# Mutations in a minibinder against UPF0235 protein E3J61_01315

The target is UPF0235 protein E3J61_01315 from unclassified Candidatus Dependentiae.

Target sequence: MKLVIEVKVIPSSGRVMWKLEADDRLKCYLKSPPEKGKANRELLGLLAKALKLPVSACTILSGATSRLKRVRIDTQLSFNELLGLLGIERQMRLF

Starting binder, the initial reference: SETPYSVIVNYIPPILNGENVDADDFLEEILRKFGDKLSDKERKQVYKFRSIQKRIKRERMSYYEAERILDDFIDEFVEDVYGGWEQFYKFNQ

Computed backbone of the complex, before any changes:
Amino acid sequence: MKLVIEVKVIPSSGRVMWKLEADDRLKCYLKSPPEKGKANRELLGLLAKALKLPVSACTILSGATSRLKRVRIDTQLSFNELLGLLGIERQMRLF
Amino acid sequence: SETPYSVIVNYIPPILNGENVDADDFLEEILRKFGDKLSDKERKQVYKFRSIQKRIKRERMSYYEAERILDDFIDEFVEDVYGGWEQFYKFNQ
Repeated sequence: MKLVIEVKVIPSSGRVMWKLEADDRLKCYLKSPPEKGKANRELLGLLAKALKLPVSACTILSGATSRLKRVRIDTQLSFNELLGLLGIERQMRLF
Repeated sequence: SETPYSVIVNYIPPILNGENVDADDFLEEILRKFGDKLSDKERKQVYKFRSIQKRIKRERMSYYEAERILDDFIDEFVEDVYGGWEQFYKFNQ
């Protein structure tokens, strides 16, 4: 069973952070720079770790060189269950 | 290594989390680290980001409003300075 998600990635951040956008699309700030596939490998590693899967269970289907990536995860978890494992919370008004 | 892009990106999560972030501190950090090394395109985008930070506070933007504007800005920065996300990934591979 497979789950496919879309993730917007922001590489070269000083911290790893998951956010959920208003349209329920995932955004991930990554420490790794984009070059030599580093950001892509970090993304897959973070997903695999959160779901307690081997990295080989996570594959970038499209967007290797773009901000919006489609990732296949070999899991029976739903998208909502994935969000829970990532510790994602809805954000409040800033001020 | 640090770039104007990476410094900008480091300021975004605190802004979205509602932390007290000062736009003038951001500008001071950029000028201290890069100063005359900023390209014209980088300089334009650095000052635009500072203006966006001030606008977010002044207008008391919601999380979703701020997130949308900051997301669009990152796309603009990468387009103007690096020629787009594909070029950003290619030149650094």

All structures and binding outcomes here are computed rather than measured.

## N17F and E67K

In our calculations, N17F with E67K is predicted to weaken binding. In the reference, binder N17 (helix 1) hydrogen-bonds to target K19, and binder E67 (helix 4) forms a salt bridge with target K27. Neither replacement can keep its predecessor's interaction, but the variant cannot be placed reliably, so the cause is uncertain.

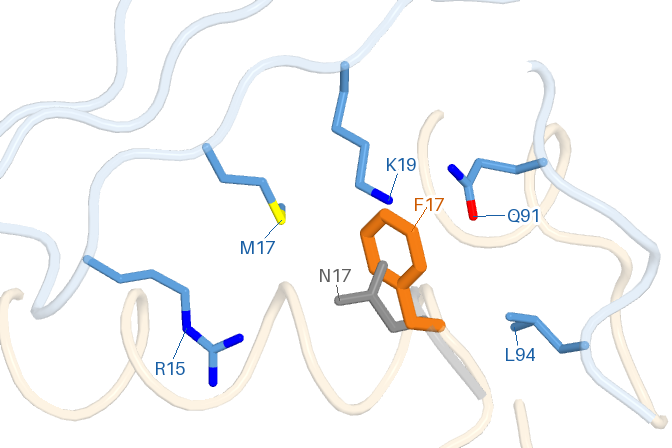
N17F overlaid on the reference pose near target M17 and K19, with the old side chain gray, the new one orange and target residues blue. Only one of the repeated predictions is pictured each time, with dashes for its possible hydrogen bonds; a bond that most other predictions lack is treated as absent in the text.

## P13W and P14Y

The predicted consequence of P13W with P14Y is little change in binding. In helix 1, W13 keeps the proline's packing against target M17 and Y29 and adds target R15, which position 14 still only grazes. The extra bulk brings no evident benefit.

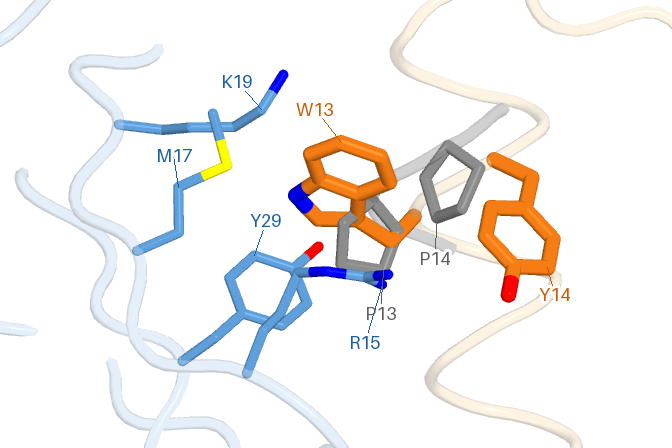
P13W and P14Y with target R15, M17 and Y29.

## P14Q and G18F

Under P14Q and G18F, predicted affinity hardly moves. Binder Q14 merely brushes target R15, as proline does, and F18, in the following loop, finds no lasting partner.

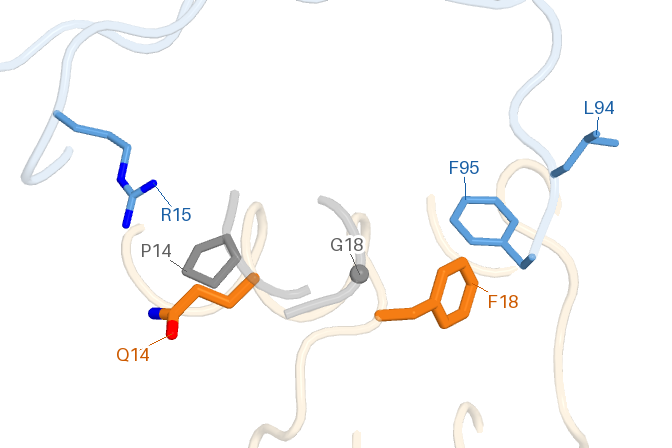
P14Q and G18F with target R15, L94 and F95.

## E67D and F88Y

The E67D/F88Y variant should bind about as well as the reference. The shorter D67 retains the salt bridge to target K27, and Y88 (helix 5) rests on target P34 as phenylalanine does. Both mutations conserve the existing chemistry.

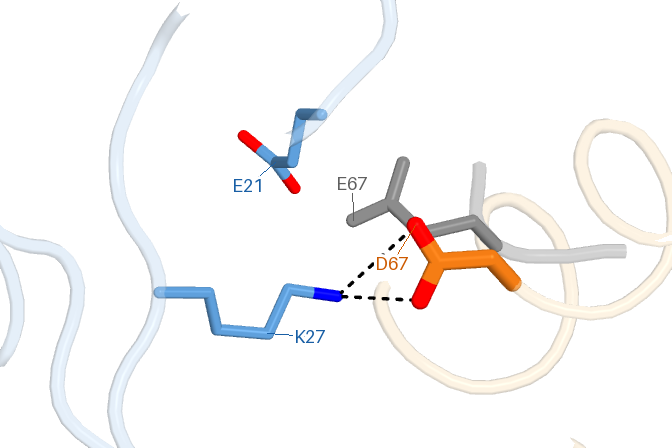
E67D with target E21 and K27.

## R60E and Q93A

R60E with Q93A is predicted to make little difference. Binder loop position 60 has no persistent target contact with either charge, and the terminal A93 still lies against target E35.

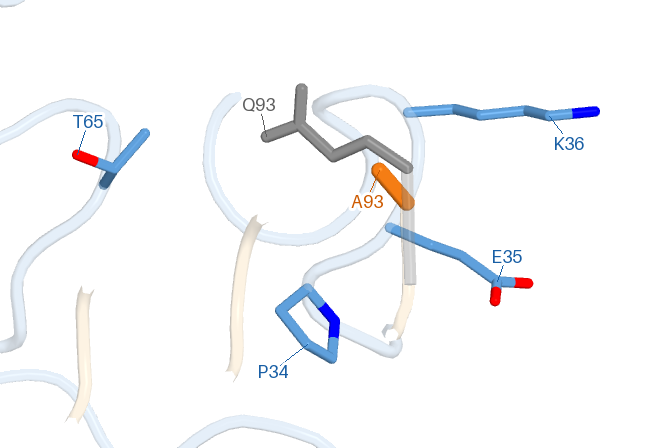
Q93A with target P34, E35 and K36.

## R60W and I74Y

The expected outcome of R60W with I74Y is a less stable complex. In the reference, binder R60 has no stable partner, whereas I74 (helix 4) packs against target I10. Tyrosine may be too large for this hydrophobic contact, but the variant's pose is uncertain and neither mutation is tested alone.

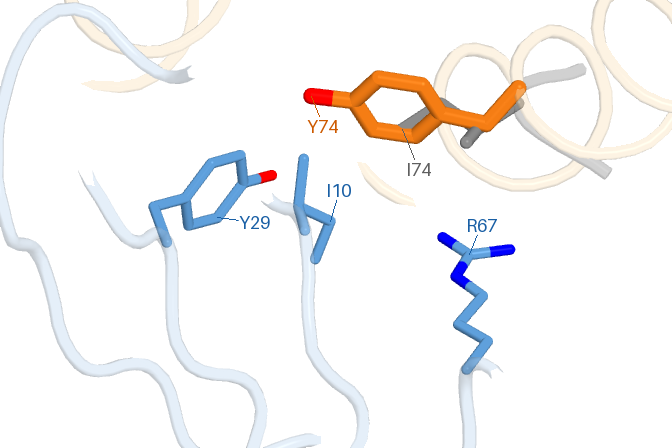
I74Y with target I10, Y29 and R67.

## E19R and Y63S

Our calculations predict essentially unchanged binding for E19R with Y63S. Binder loop position 19 holds no steady contact before or after. Serine at 63 (helix 4) gives up the tyrosine's packing on target Q91, suggesting that this contact contributes little.

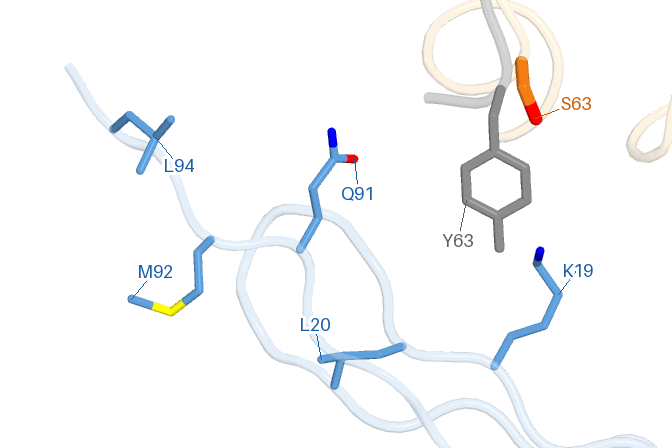
Y63S with target K19, Q91 and L94.

## Y5I and E67K

For Y5I with E67K, the predicted consequence is a large loss of binding. In the reference, binder Y5 (helix 1) packs on target S12 and hydrogen-bonds to the backbone of target P11, a bond the isoleucine side chain cannot make. K67 would put a positive charge near target K27. No reliable pose emerges, and although both K67 variants fare poorly, each carries a second mutation.

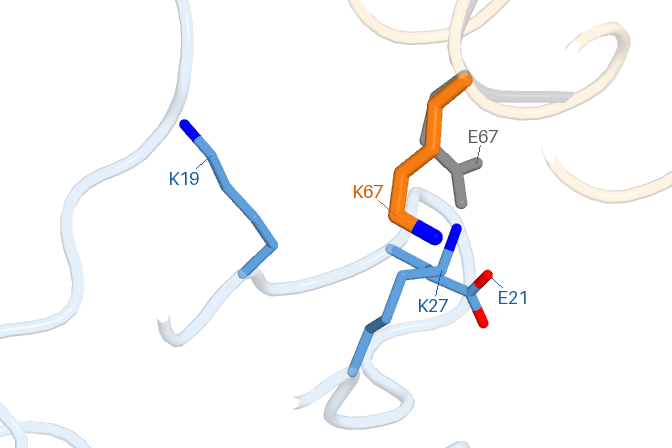
E67K overlaid on the reference pose near target K19, E21 and K27.

## E67M

Under E67M, predicted affinity stays about level. Methionine trades the salt bridge with target K27 for packing against target L20, E21 and K27. It also removes a negative charge near target E21, so gains and losses may cancel.

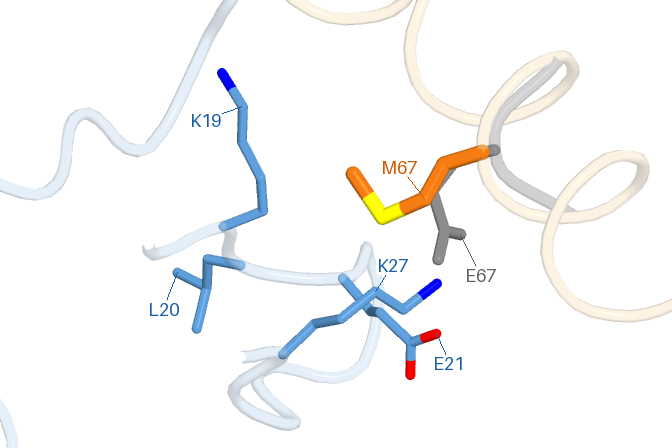
E67M with target L20, E21 and K27.

## W85Y and F91N

The W85Y/F91N variant should bind much more tightly and becomes the reference. In helix 5, W85 packs on target P11 and R67; the smaller Y85 keeps only the latter, while binder F88 gains contact with P11. In the binder's terminal loop, F91 has no steady partner and N91 just grazes target T65.

Binder Y5 and Y89 each lose a hydrogen bond, so the contacts do not readily explain the size of the gain. Neither mutation can be credited alone.

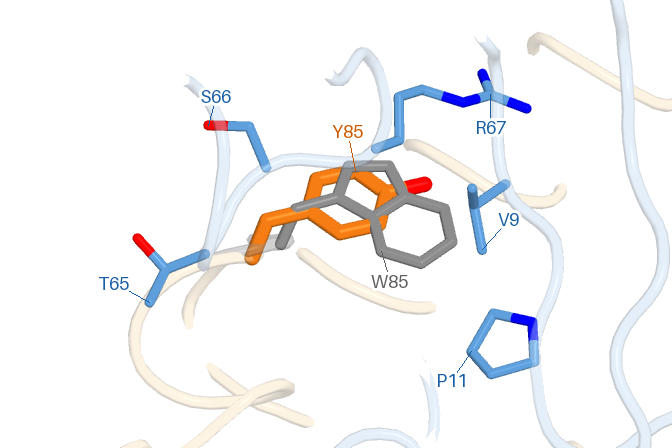
W85Y with target P11, S66 and R67.

## E67M in the Y85/N91 background

On the new reference, E67M is a probable impairment to binding. Methionine again gives up the salt bridge to target K27 and packs on target E21 and K27, this time without L20. Poorer compensation may explain the difference: a mutation tolerated in one background need not be tolerated in another.

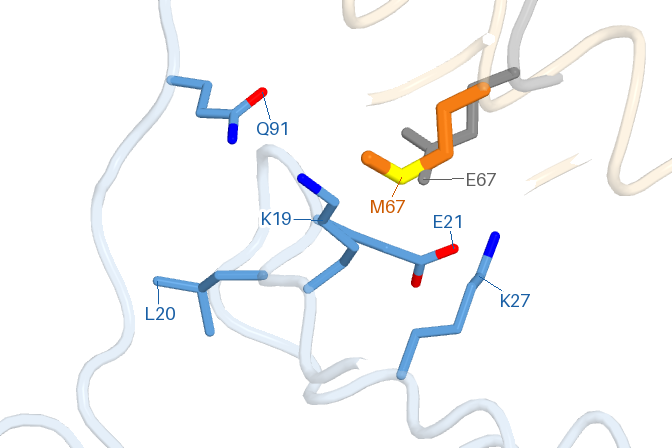
E67M with target L20, E21 and K27.

## P13A and P14D

The expected outcome of P13A with P14D is a more stable complex, and both are carried forward. Binder A13 keeps contact with target Y29 and exchanges target M17 for R15. D14 forms a salt bridge with R15 where proline had no lasting contact, and binder N10 shifts its hydrogen bonding from target G14 to R15.

Charge pairing plausibly supplies what Y14 and Q14 could not. Removing both prolines may also help the helix, although the W13/Y14 variant does so without benefit.

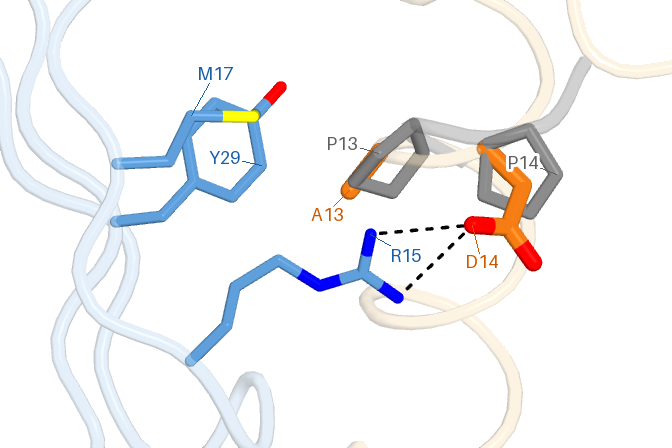
P13A and P14D with target R15, M17 and Y29.

## Y89F

In our calculations, Y89F is predicted to strengthen binding, and it joins the reference. Binder Y89 (helix 5) packs on target P34, T65, S66 and K69. Phenylalanine keeps these and adds target V9, P11 and R67. Without the hydroxyl, the ring probably settles more fully against these nonpolar residues and side-chain stems.

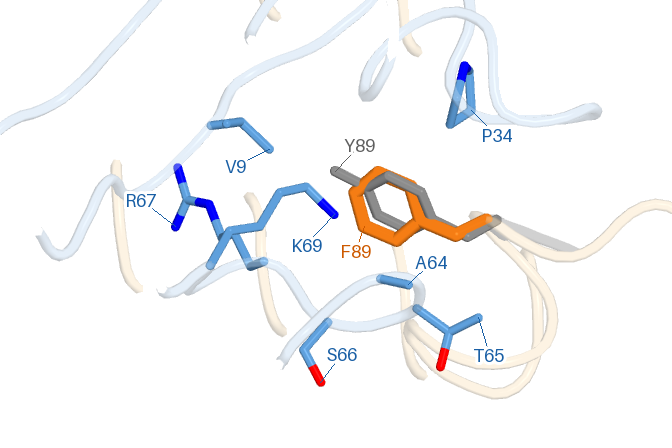
Y89F with target V9, P34, T65, R67 and K69.

## E67N and F89Y

The predicted consequence of E67N with F89Y is a loss of binding. Binder N67 replaces the salt bridge with hydrogen bonds to target E21 and K27, while Y89 loses target V9, P11, S66 and R67. Reversing Y89F could account for the loss, leaving the effect of E67N unresolved.

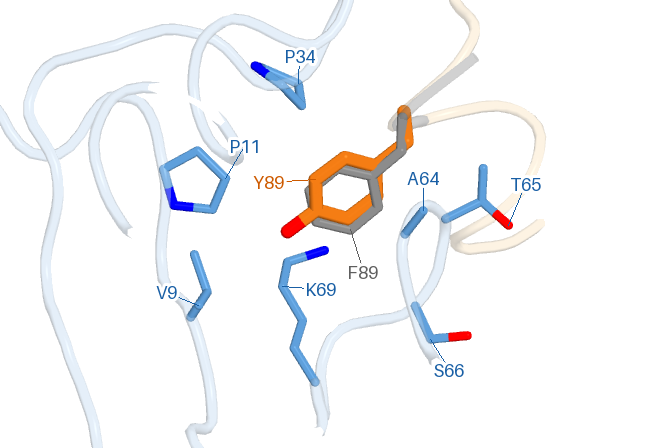
F89Y with target V9, P11, P34 and S66.

## V9G and K90R

Under V9G and K90R, predicted affinity falls sharply. Binder V9 (helix 1) packs on target I10 and S13, whereas glycine only skims target S12 and S13. Binder N10 also loses its bonds to target R15. In the terminal loop, R90 gains a backbone hydrogen bond to target K36 where lysine had only glancing contacts. Lost packing and a looser helix at G9 are the likelier cause, though the mutations are not separated.

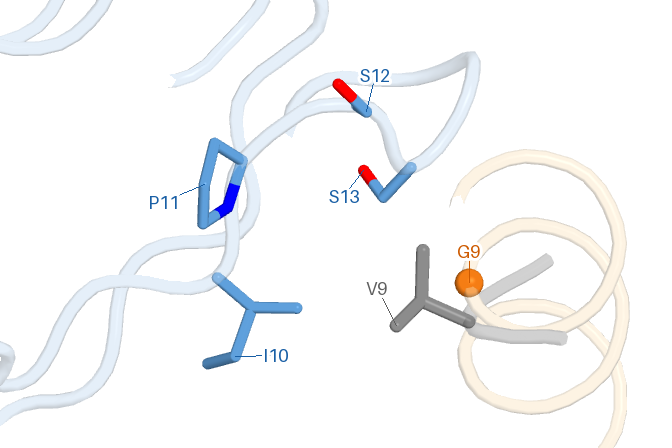
V9G with target I10, S12 and S13.

## N17D

The N17D variant should bind less tightly than the reference. Binder N17 packs on target M17 and hydrogen-bonds to target K19; aspartate forms a salt bridge with K19 but loses the packing. The cost of shedding water from a charged group beside methionine may outweigh the new ion pair.

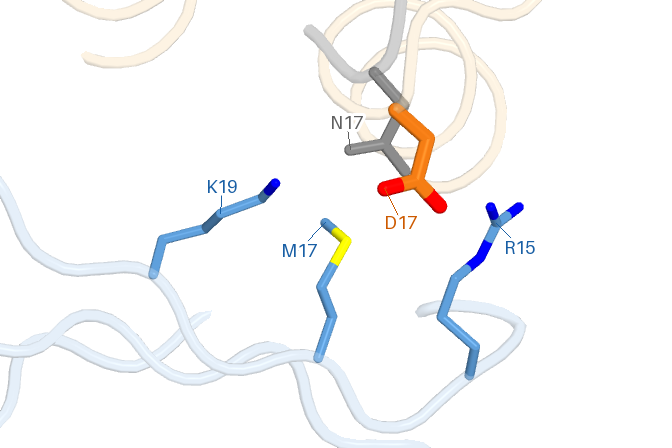
N17D with target R15, M17 and K19.

## M61L and K90D

M61L with K90D is a probable improvement in binding, and both are kept. Binder loop position 61 has no steady target contact with either side chain. D90 packs on target T65, which lysine only brushes, while binder E86 loses its backbone hydrogen bond to T65. An acid may suit this largely basic surface, but no new salt bridge appears and the contacts leave the gain unexplained.

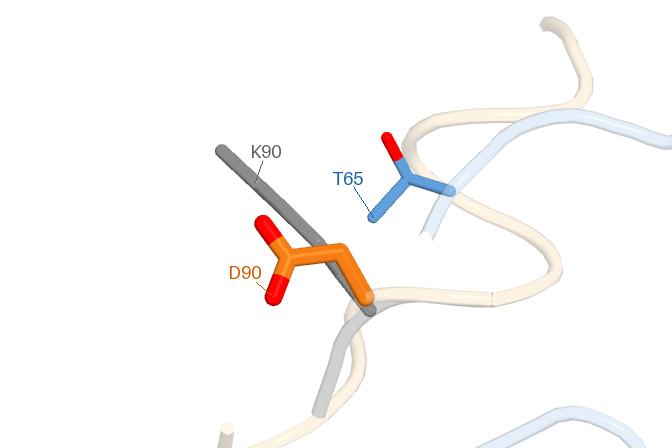
K90D with target T65.

## Final design

The best design carries P13A, P14D, M61L, W85Y, Y89F, K90D and F91N. It is predicted to bind far better than the starting binder, with a confidently modelled interface.

Final sequence: SETPYSVIVNYIADILNGENVDADDFLEEILRKFGDKLSDKERKQVYKFRSIQKRIKRERLSYYEAERILDDFIDEFVEDVYGGYEQFFDNNQ

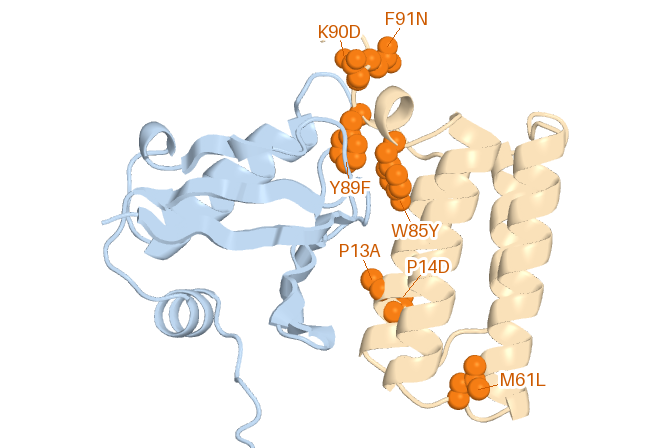
The final complex, with the target pale blue, the binder pale orange and side chains that differ from the start as orange spheres.

## What the predictions favor

Binder helices 1, 4 and 5 carry the interface. In helix 1, the predictions favor keeping Y5 against target P11 and S12, and hydrophobic V9 against target I10 and S13. They favor A13 and acidic D14 together beside target R15, which binder N10 also engages, and neutral N17 beside target M17 and K19.

In helix 4, acids meet basic target residues: binder E67 pairs with K27, D71 with K8, K27 and R67, and D75 with R67. Binder I74 packs on target I10 and R67. Positions 71 and 75 are never varied, so their importance is inferred from contacts alone.

In helix 5, the predictions favor aromatic packing, with Y85 on target R67, F88 on target P11 and P34, and, most clearly, phenylalanine over tyrosine at 89. Y85 with N91 and L61 with D90 are supported only as pairs.

The predictions argue against binder D17, Y89 and, in the later background, M67. Binder G9, I5, F17, K67 and Y74 also warrant caution, although each appears only alongside another mutation.